Interviewer: How does a small protein grip a site that combines an exposed strand edge, which needs hydrogen-bond partners, with helices that mix greasy and charged side chains? The target is an NADPH-dependent FMN reductase from Eubacteriales, possibly one domain of it.

Target sequence: MKALVILGSPRKKMNTDLLLEEVIRGLKSKQVEVDKVELSRLKFDPCISCYACGRTGACYKKDDMTEIYSKFDNSDIIVIGSPIYFNSVTAITKAMIDRCQSFWSSKYVLHHASIDKSKKRKGLFVGVGGAKQGKEGFIGATMVMDLFFKAINTVYMDNMLIDNTDEVFVGDSKEMLTAAYEMGVRLAEE

Starting minibinder: MIYFHRRVKKSDIPKELLANYTGKSKYIWAFVDADGNPLTDDDGQPLYYDFAELTGYSDDDDDF

In silico complex, binder last:
């Protein structure tokens, strides 16, 4: 069993990264093989709206996204972690999602998905708000993730949404770290 | 605070929590705590969303 864990922080960020490391620890406790990708270390351009994927089911652009498509296809578990900016995921996370237009096009336009449909793929989203935004401040992000997980033939299994991290640092909260670890265990067990 | 926004089967939701729901989706989205108990707003109203109707894309036939 393989997991792809994507850190969507534009810089190395303590709160989101710490939660993802605990999810990884939970996955590894069940012998899941984990591939962690930090989007800030990749060189890729946003989608340029060329619409080539509407005819081919694949993105024409070759950059660091090229390997990401195969990582989605080969993984049984997908974990996306992102800070919440303006009620949604970060710009770099959304850029990666937009570059997955090829999966959407292959599934919904061409009716011949370019990702393995026989794989029972499971998805987790970890969202982190610095402000005390409340639960409704996450809807923009979870609605994005719902359509994204549908496009990559992945069951949006669960999420973990944390606000007020400007006042309660994730590293100082046993509750938050334990919940993230238990999510990793649950993902491995279904 | 820790929140969860879970995709739940409509048939598993108590009828009183669906009183204002008029859609046909098999699954809807609800905010819950870690134990799966529904969260409500300050007026005691449950928070649920039908992302399939909002986005126009459904996988109701794609069971887990």
């Amino acid at each position: 069993m393989k997991a792809l864990v994507i850190l969507g922080s534009p810089r190395k960020k303590m709160n989101t990264d710490l939660l993802l490391e605990e999810v990884i620890r939970g996955l590894k406790s069940k012998q899941v093989e984990v591939d962690k990708v930090e989007l800030s270390r990749l060189k890729f351009d946003p989608c340029i709206s060329c619409y080539a994927c509407g005819r081919t089911g694949a993105c024409y652009k070759k950059d660091d996204m090229t390997e990401i498509y195969s990582k989605f296809d080969n993984s049984d578990i997908i974990v996306i972690g992102s800070p919440i900016y303006f009620n949604s995921v970060t710009a770099i996370t959304k850029a990666m999602i937009d570059r997955c237009q090829s999966f959407w096009s292959s599934k919904y336009v061409l009716h011949h998905a370019s990702i393995d449909k026989s794989k029972k793929r499971k998805g987790l989203f970890v969202g982190v708000g610095g402000a005390k935004q409340g639960k409704e401040g996450f809807i923009g992000a979870t609605m994005v993730m719902d359509l994204f997980f549908k496009a990559i033939n992945t069951v949006y299994m669960d999420n973990m949404l944390i606000d007020n991290t400007d006042e309660v640092f994730v590293g100082d909260s046993k509750e938050m770290l334990t919940a993230a670890y238990e999510m990793g265990v649950r993902l491995a067990e279904e | 605070m820790i929140y969860f926004h879970r995709r739940v089967k409509k048939s598993d939701i108590p009828k009183e929590l669906l009183a204002n729901y008029t859609g046909k989706s098999k699954y809807i989205w609800a905010f819950v705590d870690a134990d799966g108990n529904p969260l409500t707003d300050d007026d005691g109203q449950p928070l649920y969303y039908d992302f399939a109707e909002l986005t126009g894309y459904s996988d109701d036939d794609d069971d887990f």

Designer: The binder's first strand pairs with the target's Leu161 and Asp163, while its second strand, helix and loops cover neighbouring helices. It has 64 residues, so all higher numbers belong to the target. Every structure and change in binding here is computed, not measured.

Interviewer: What comes of p.Phe4Ala, p.Tyr49Glu and p.Tyr57Thr together?

Designer: The mutant scores below the starting design, which stays. Originally, strand residue Phe4 meets Met160 and Met183, while in the loops Tyr49 meets Ile139 and Tyr57 meets Trp104, Tyr108 and Leu147. Removing three rings probably costs hydrophobic contact, but the mutant cannot be placed reliably.

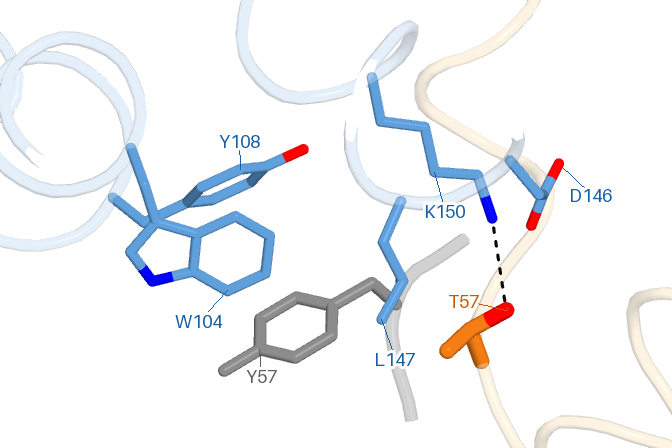
Close-up of p.Tyr57Thr, with the old side chain gray, the new one orange, and target residues including Trp104 and Tyr108 blue. These views use one predicted model apiece and draw its polar contacts as dashes; some don't hold up in repeat predictions, and the text doesn't count them.

Interviewer: And p.Phe31Asp, in the second strand?

Designer: Predicted affinity decreases, so it is dropped. Phe31 lies against Lys135 and Ile139, and no dependable model shows what the short, charged aspartate does instead.

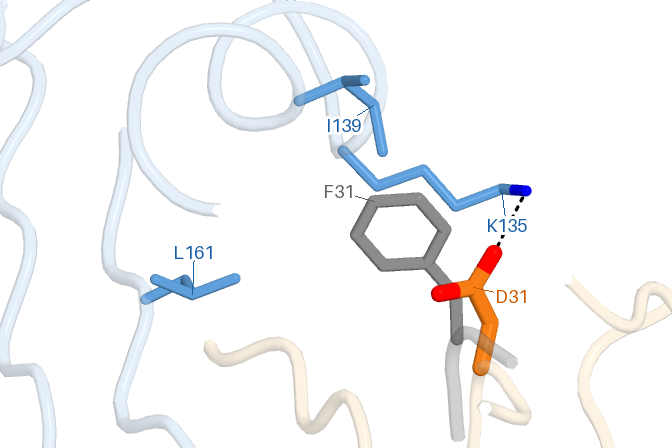
p.Phe31Asp beside target Lys135, Ile139 and Leu161.

Interviewer: What about p.Trp29His with p.Tyr57Ile?

Designer: This is a better predicted binder and becomes the best design so far. In the second strand, His29 hydrogen-bonds to Asp146, where tryptophan rested against Asp146 and Tyr156. Ile57 keeps Trp104 and Tyr108 but loses Leu147 and a backbone hydrogen bond to Lys150. Either substitution could be responsible.

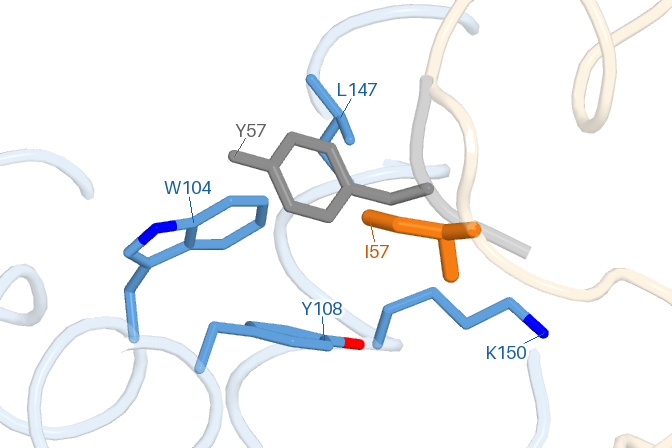
p.Tyr57Ile among target Trp104, Tyr108, Leu147 and Lys150.

Interviewer: How do p.Phe31Trp and p.Phe64Gln fare?

Designer: The pair is expected to reduce affinity and is discarded. Phe31 fits against Lys135, Phe138 and Ile139, and terminal Phe64 against Lys122 and Val155. Crowding or lost hydrophobic contact is plausible, but the mutant's position is uncertain.

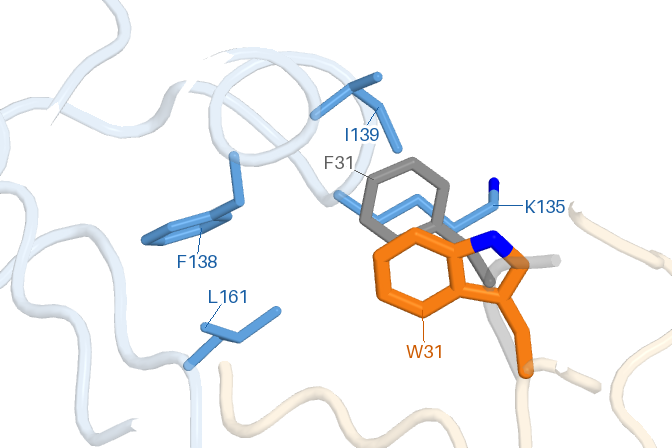
p.Phe31Trp near target Lys135, Phe138 and Ile139.

Interviewer: And p.Tyr3Glu, p.Asp61Gln and p.Phe64Ile?

Designer: They score far below the best design so far. Tyr3 pairs with Leu161's backbone and nestles among Gly134, Lys135, Phe138 and Asp163, where glutamate might be repelled. The tail also gives up Asp61's salt bridge to Lys150 and Phe64's ring. No reliable structure emerges to apportion the blame.

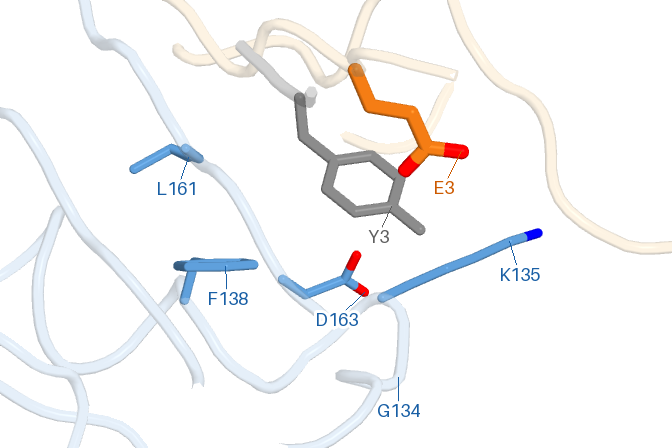
p.Tyr3Glu with target Phe138, Leu161 and Asp163.

Interviewer: What does p.His5Gln do in the first strand?

Designer: Predicted affinity increases greatly, and it is kept. Histidine touched Ile139 and hydrogen-bonded to Thr142 and, through its backbone, Asn159. Glutamine concentrates on Asn159, making both backbone-to-backbone and side-chain hydrogen bonds, which probably extends the strand pairing.

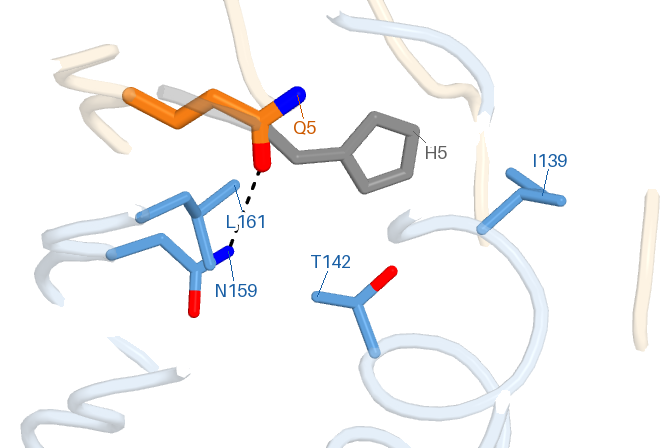
p.His5Gln beside target Ile139, Thr142 and Asn159.

Interviewer: And p.Asp62Gln, in the tail?

Designer: Predicted binding is essentially unchanged, so aspartate stays. It only grazes Val155, whereas glutamine contacts Val155 and Lys150 and hydrogen-bonds to Thr154's backbone. Tyr49 loses hydrogen bonds, perhaps cancelling the gain.

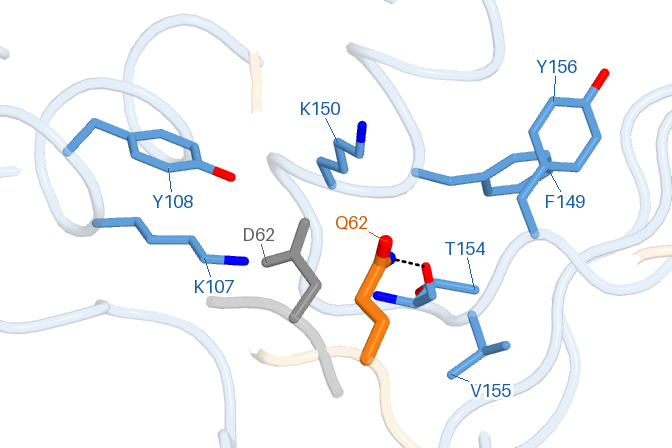
p.Asp62Gln near target Lys150, Thr154 and Val155.

Interviewer: What follows from p.Phe4Leu, p.Lys24Ser and p.Leu47Gln?

Designer: The combination is predicted to boost binding and is carried forward. Leu4 settles against Met160, where phenylalanine lay against Ala179 and Met183. In the loops, position 24 has no lasting target contact either way, and position 47 keeps Lys135. Leucine's fit may help, but it is not isolated.

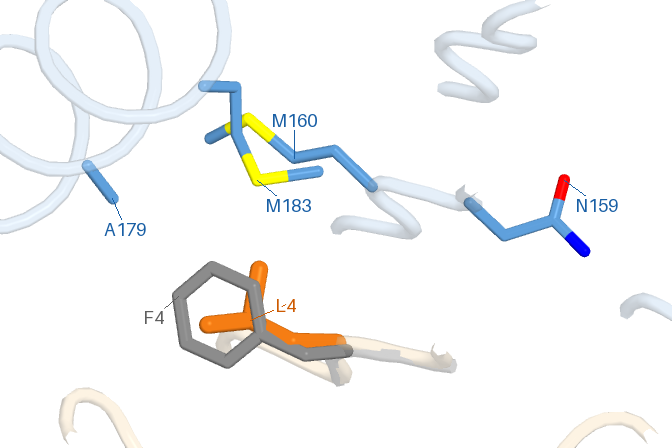
p.Phe4Leu among target Met160, Ala179 and Met183.

Interviewer: What if p.Gln47Leu reverses one of those?

Designer: It scores about level, and Gln47 remains. Both side chains lean on Lys135, suggesting that this contact tolerates either polarity.

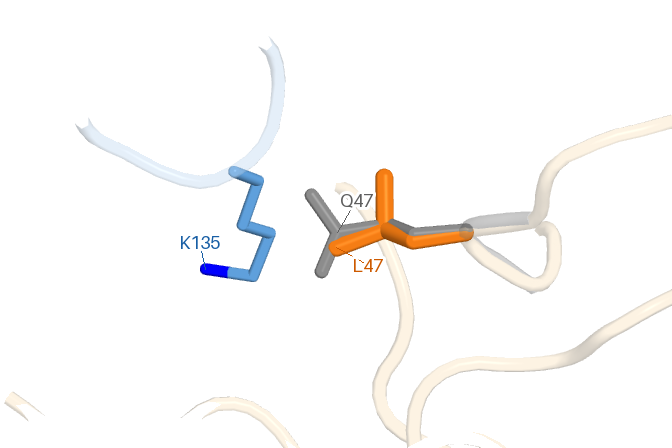
p.Gln47Leu beside target Lys135.

Interviewer: And p.Gln47Leu alongside p.Leu18Met and p.Ser58Pro?

Designer: Predicted affinity hardly moves, so none of these loop substitutions is kept. Before and after, position 47 meets Lys135, position 58 skims Lys150, and position 18 has no regular target partner.

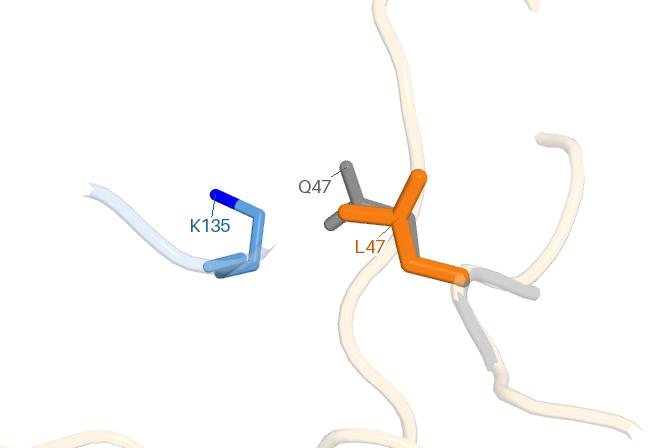
p.Gln47Leu in the triple mutant, with target Lys135.

Interviewer: How about p.Ile57Met?

Designer: It is a comparable predicted binder, and isoleucine stays. Methionine retains Trp104, Leu147 and Lys150 and adds Tyr108, but the backbone hydrogen bond to Lys150 disappears, possibly an even trade.

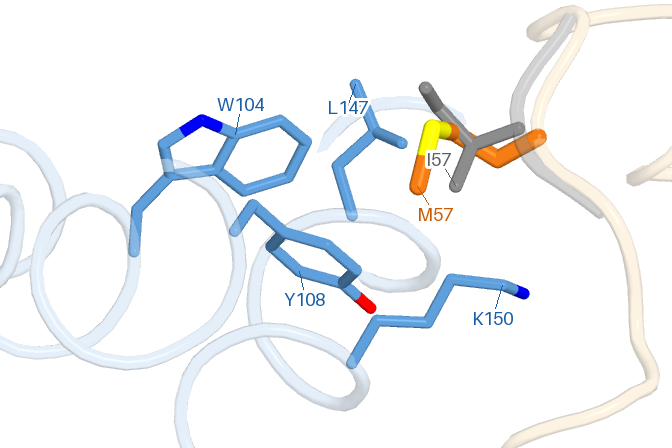
p.Ile57Met among target Trp104, Tyr108, Leu147 and Lys150.

Interviewer: And p.Leu4Phe, p.Gln5Leu and p.His29Phe together?

Designer: They score on a par with the best design so far and are not adopted. Phe4 exchanges Met160 for Met183. Leu5 loses the side-chain hydrogen bond to Asn159 but preserves the backbone pairing, and Phe29 touches Tyr156 without histidine's hydrogen bond. Added nonpolar contact may compensate.

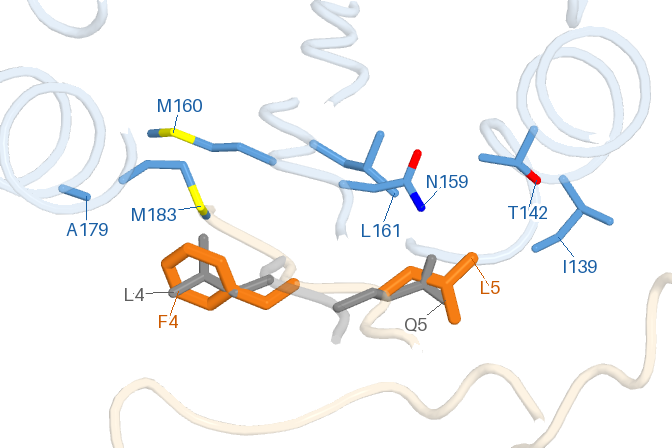
p.Gln5Leu and p.Leu4Phe with target Asn159, Met160 and Met183.

Interviewer: What does p.Phe31Asp do in the present background?

Designer: Here it is expected to enhance affinity, and it is kept. Phenylalanine now touches only Lys135, and aspartate turns that contact into a salt bridge. The same substitution scored below the start, where the ring also covered Ile139, so its value apparently depends on the surrounding interface.

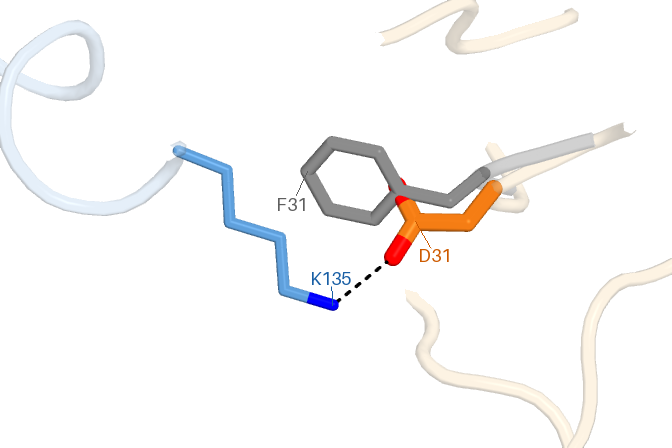
p.Phe31Asp beside target Lys135.

Interviewer: What about p.Met1Asp with p.Asp31Leu?

Designer: Predicted binding holds steady, and neither is retained. Position 1 keeps its backbone hydrogen bonds to Asp163 despite bringing a like charge close. Leu31 replaces the salt bridge with nonpolar contact to Lys135, which offers a hydrocarbon stem as well as a charged tip.

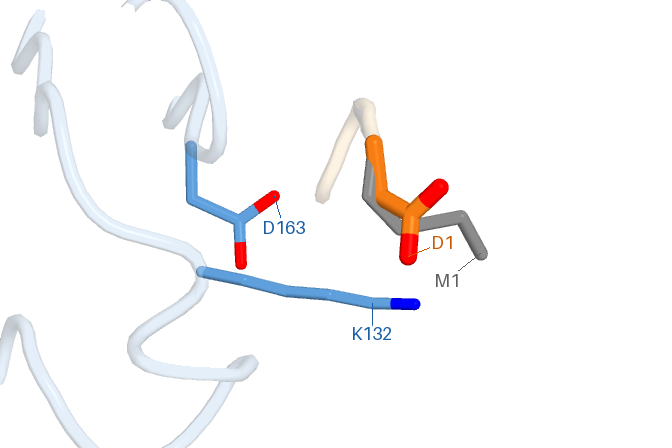
p.Met1Asp near target Lys132 and Asp163.

Interviewer: And p.Gln5Met, p.Leu54Ser and p.Ile57Val?

Designer: Predicted affinity decreases sharply, so the mutant is set aside. Met5 keeps backbone pairing with Asn159 but loses the side-chain hydrogen bond. In the helix, Ser54 keeps Met143 but loses Ile139, while Val57 retains isoleucine's partners. Since the Leu5 mutant tolerated losing that bond, I suspect the small, polar serine, though nothing isolates it.

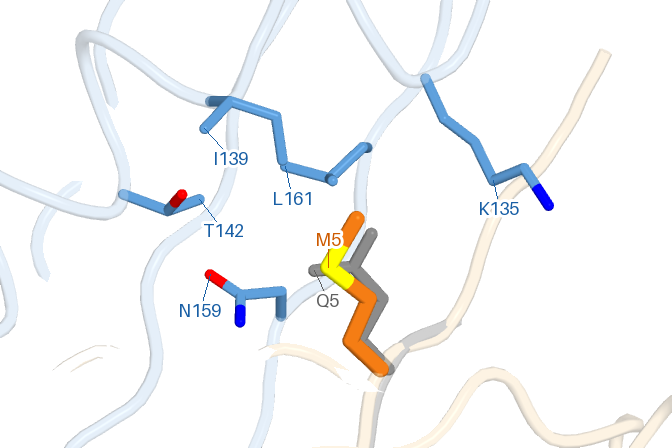
p.Gln5Met with target Lys135, Asn159 and Leu161.

Interviewer: How does p.Ser58Pro do alone?

Designer: It scores much the same, and serine stays. Either residue merely brushes Lys150, and a new salt bridge from Asp59 to that lysine brings no evident benefit.

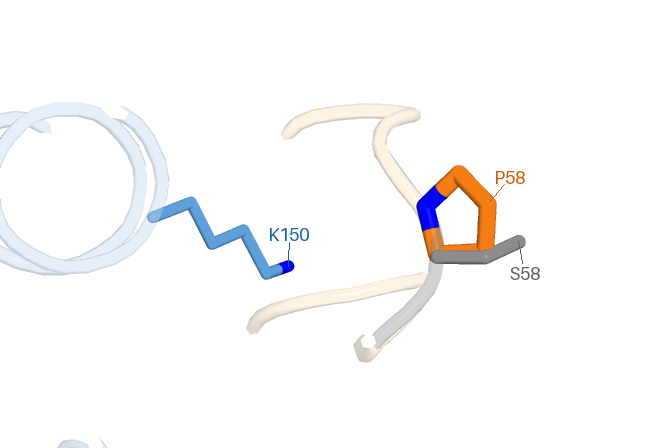
p.Ser58Pro beside target Lys150.

Interviewer: What of p.Phe51Arg, p.Asp63Gln and p.Phe64Ile?

Designer: They are predicted to diminish binding and are dropped. Helix residue Phe51 covers Thr142, Asp146 and Tyr156, whereas arginine hydrogen-bonds to Thr142 but abandons Tyr156. Ile64 loses phenylalanine's contacts with Lys120, Lys122 and Val155, and position 63 stays peripheral. The missing rings are a likely cause.

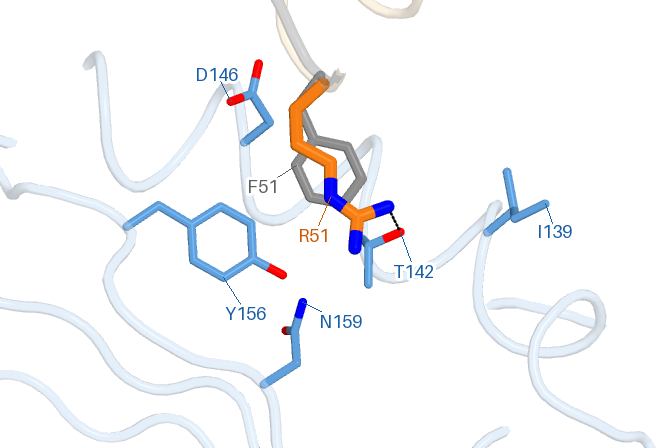
p.Phe51Arg among target Thr142, Asp146 and Tyr156.

Interviewer: And p.Asp31Phe, p.Pro46Leu and p.Tyr49Thr?

Designer: This mutant scores above the best design so far and replaces it. Phe31 rests against Lys135 in place of the salt bridge, loop position 46 still has no stable target contact, and position 49 stays marginal near Ile139. These contacts do not explain the gain. It may be indirect, as Gln47 now hydrogen-bonds to Lys135, Phe51 reaches Met143, and Asp59 pairs with Lys150.

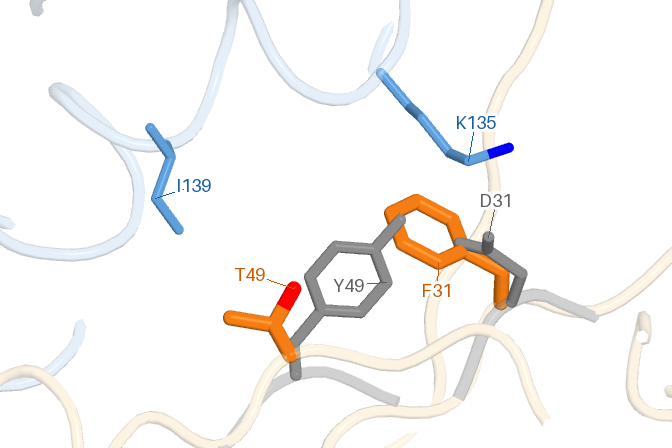
p.Asp31Phe and p.Tyr49Thr near target Lys135 and Ile139.

Interviewer: Which design is best overall?

Designer: That one, a far better predicted binder than the start, with a confidently modelled interface. It carries p.Phe4Leu, p.His5Gln, p.Lys24Ser, p.Trp29His, p.Pro46Leu, p.Leu47Gln, p.Tyr49Thr and p.Tyr57Ile.

Final sequence: MIYLQRRVKKSDIPKELLANYTGSSKYIHAFVDADGNPLTDDDGQLQYTDFAELTGISDDDDDF

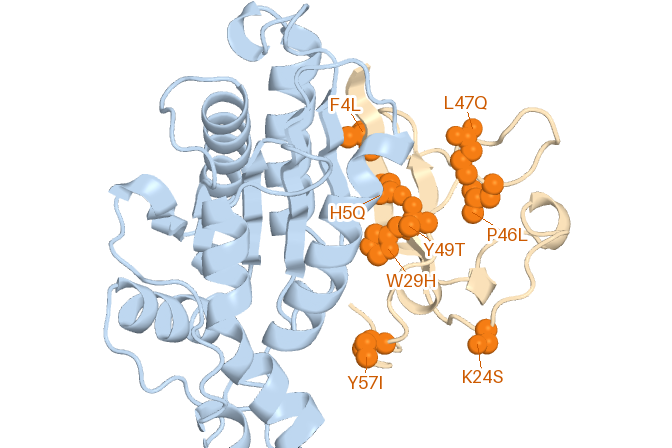
The whole final complex, with the target pale blue, the binder pale orange, and side chains that differ from the start as orange spheres.

Interviewer: So what does this target want from a binder?

Designer: The predictions favor a first strand whose positions 1, 3, 5 and 7 pair with the backbone of target Asp163, Leu161, Asn159 and Met157. Glutamine at 5 has the clearest support, alongside tyrosine at 3 and a hydrophobic residue at 4.

Over the target's helices, they favor nonpolar bulk at binder positions 51, 54 and 57, with His29 near Tyr156 and Phe64 against Val155. Position 31 can meet Lys135 through charge or nonpolar contact, depending on context. They argue against an acid at 3, small polar residues at 54 or 57, and removing the rings at 51 and 64, though each of those warnings comes from combined substitutions.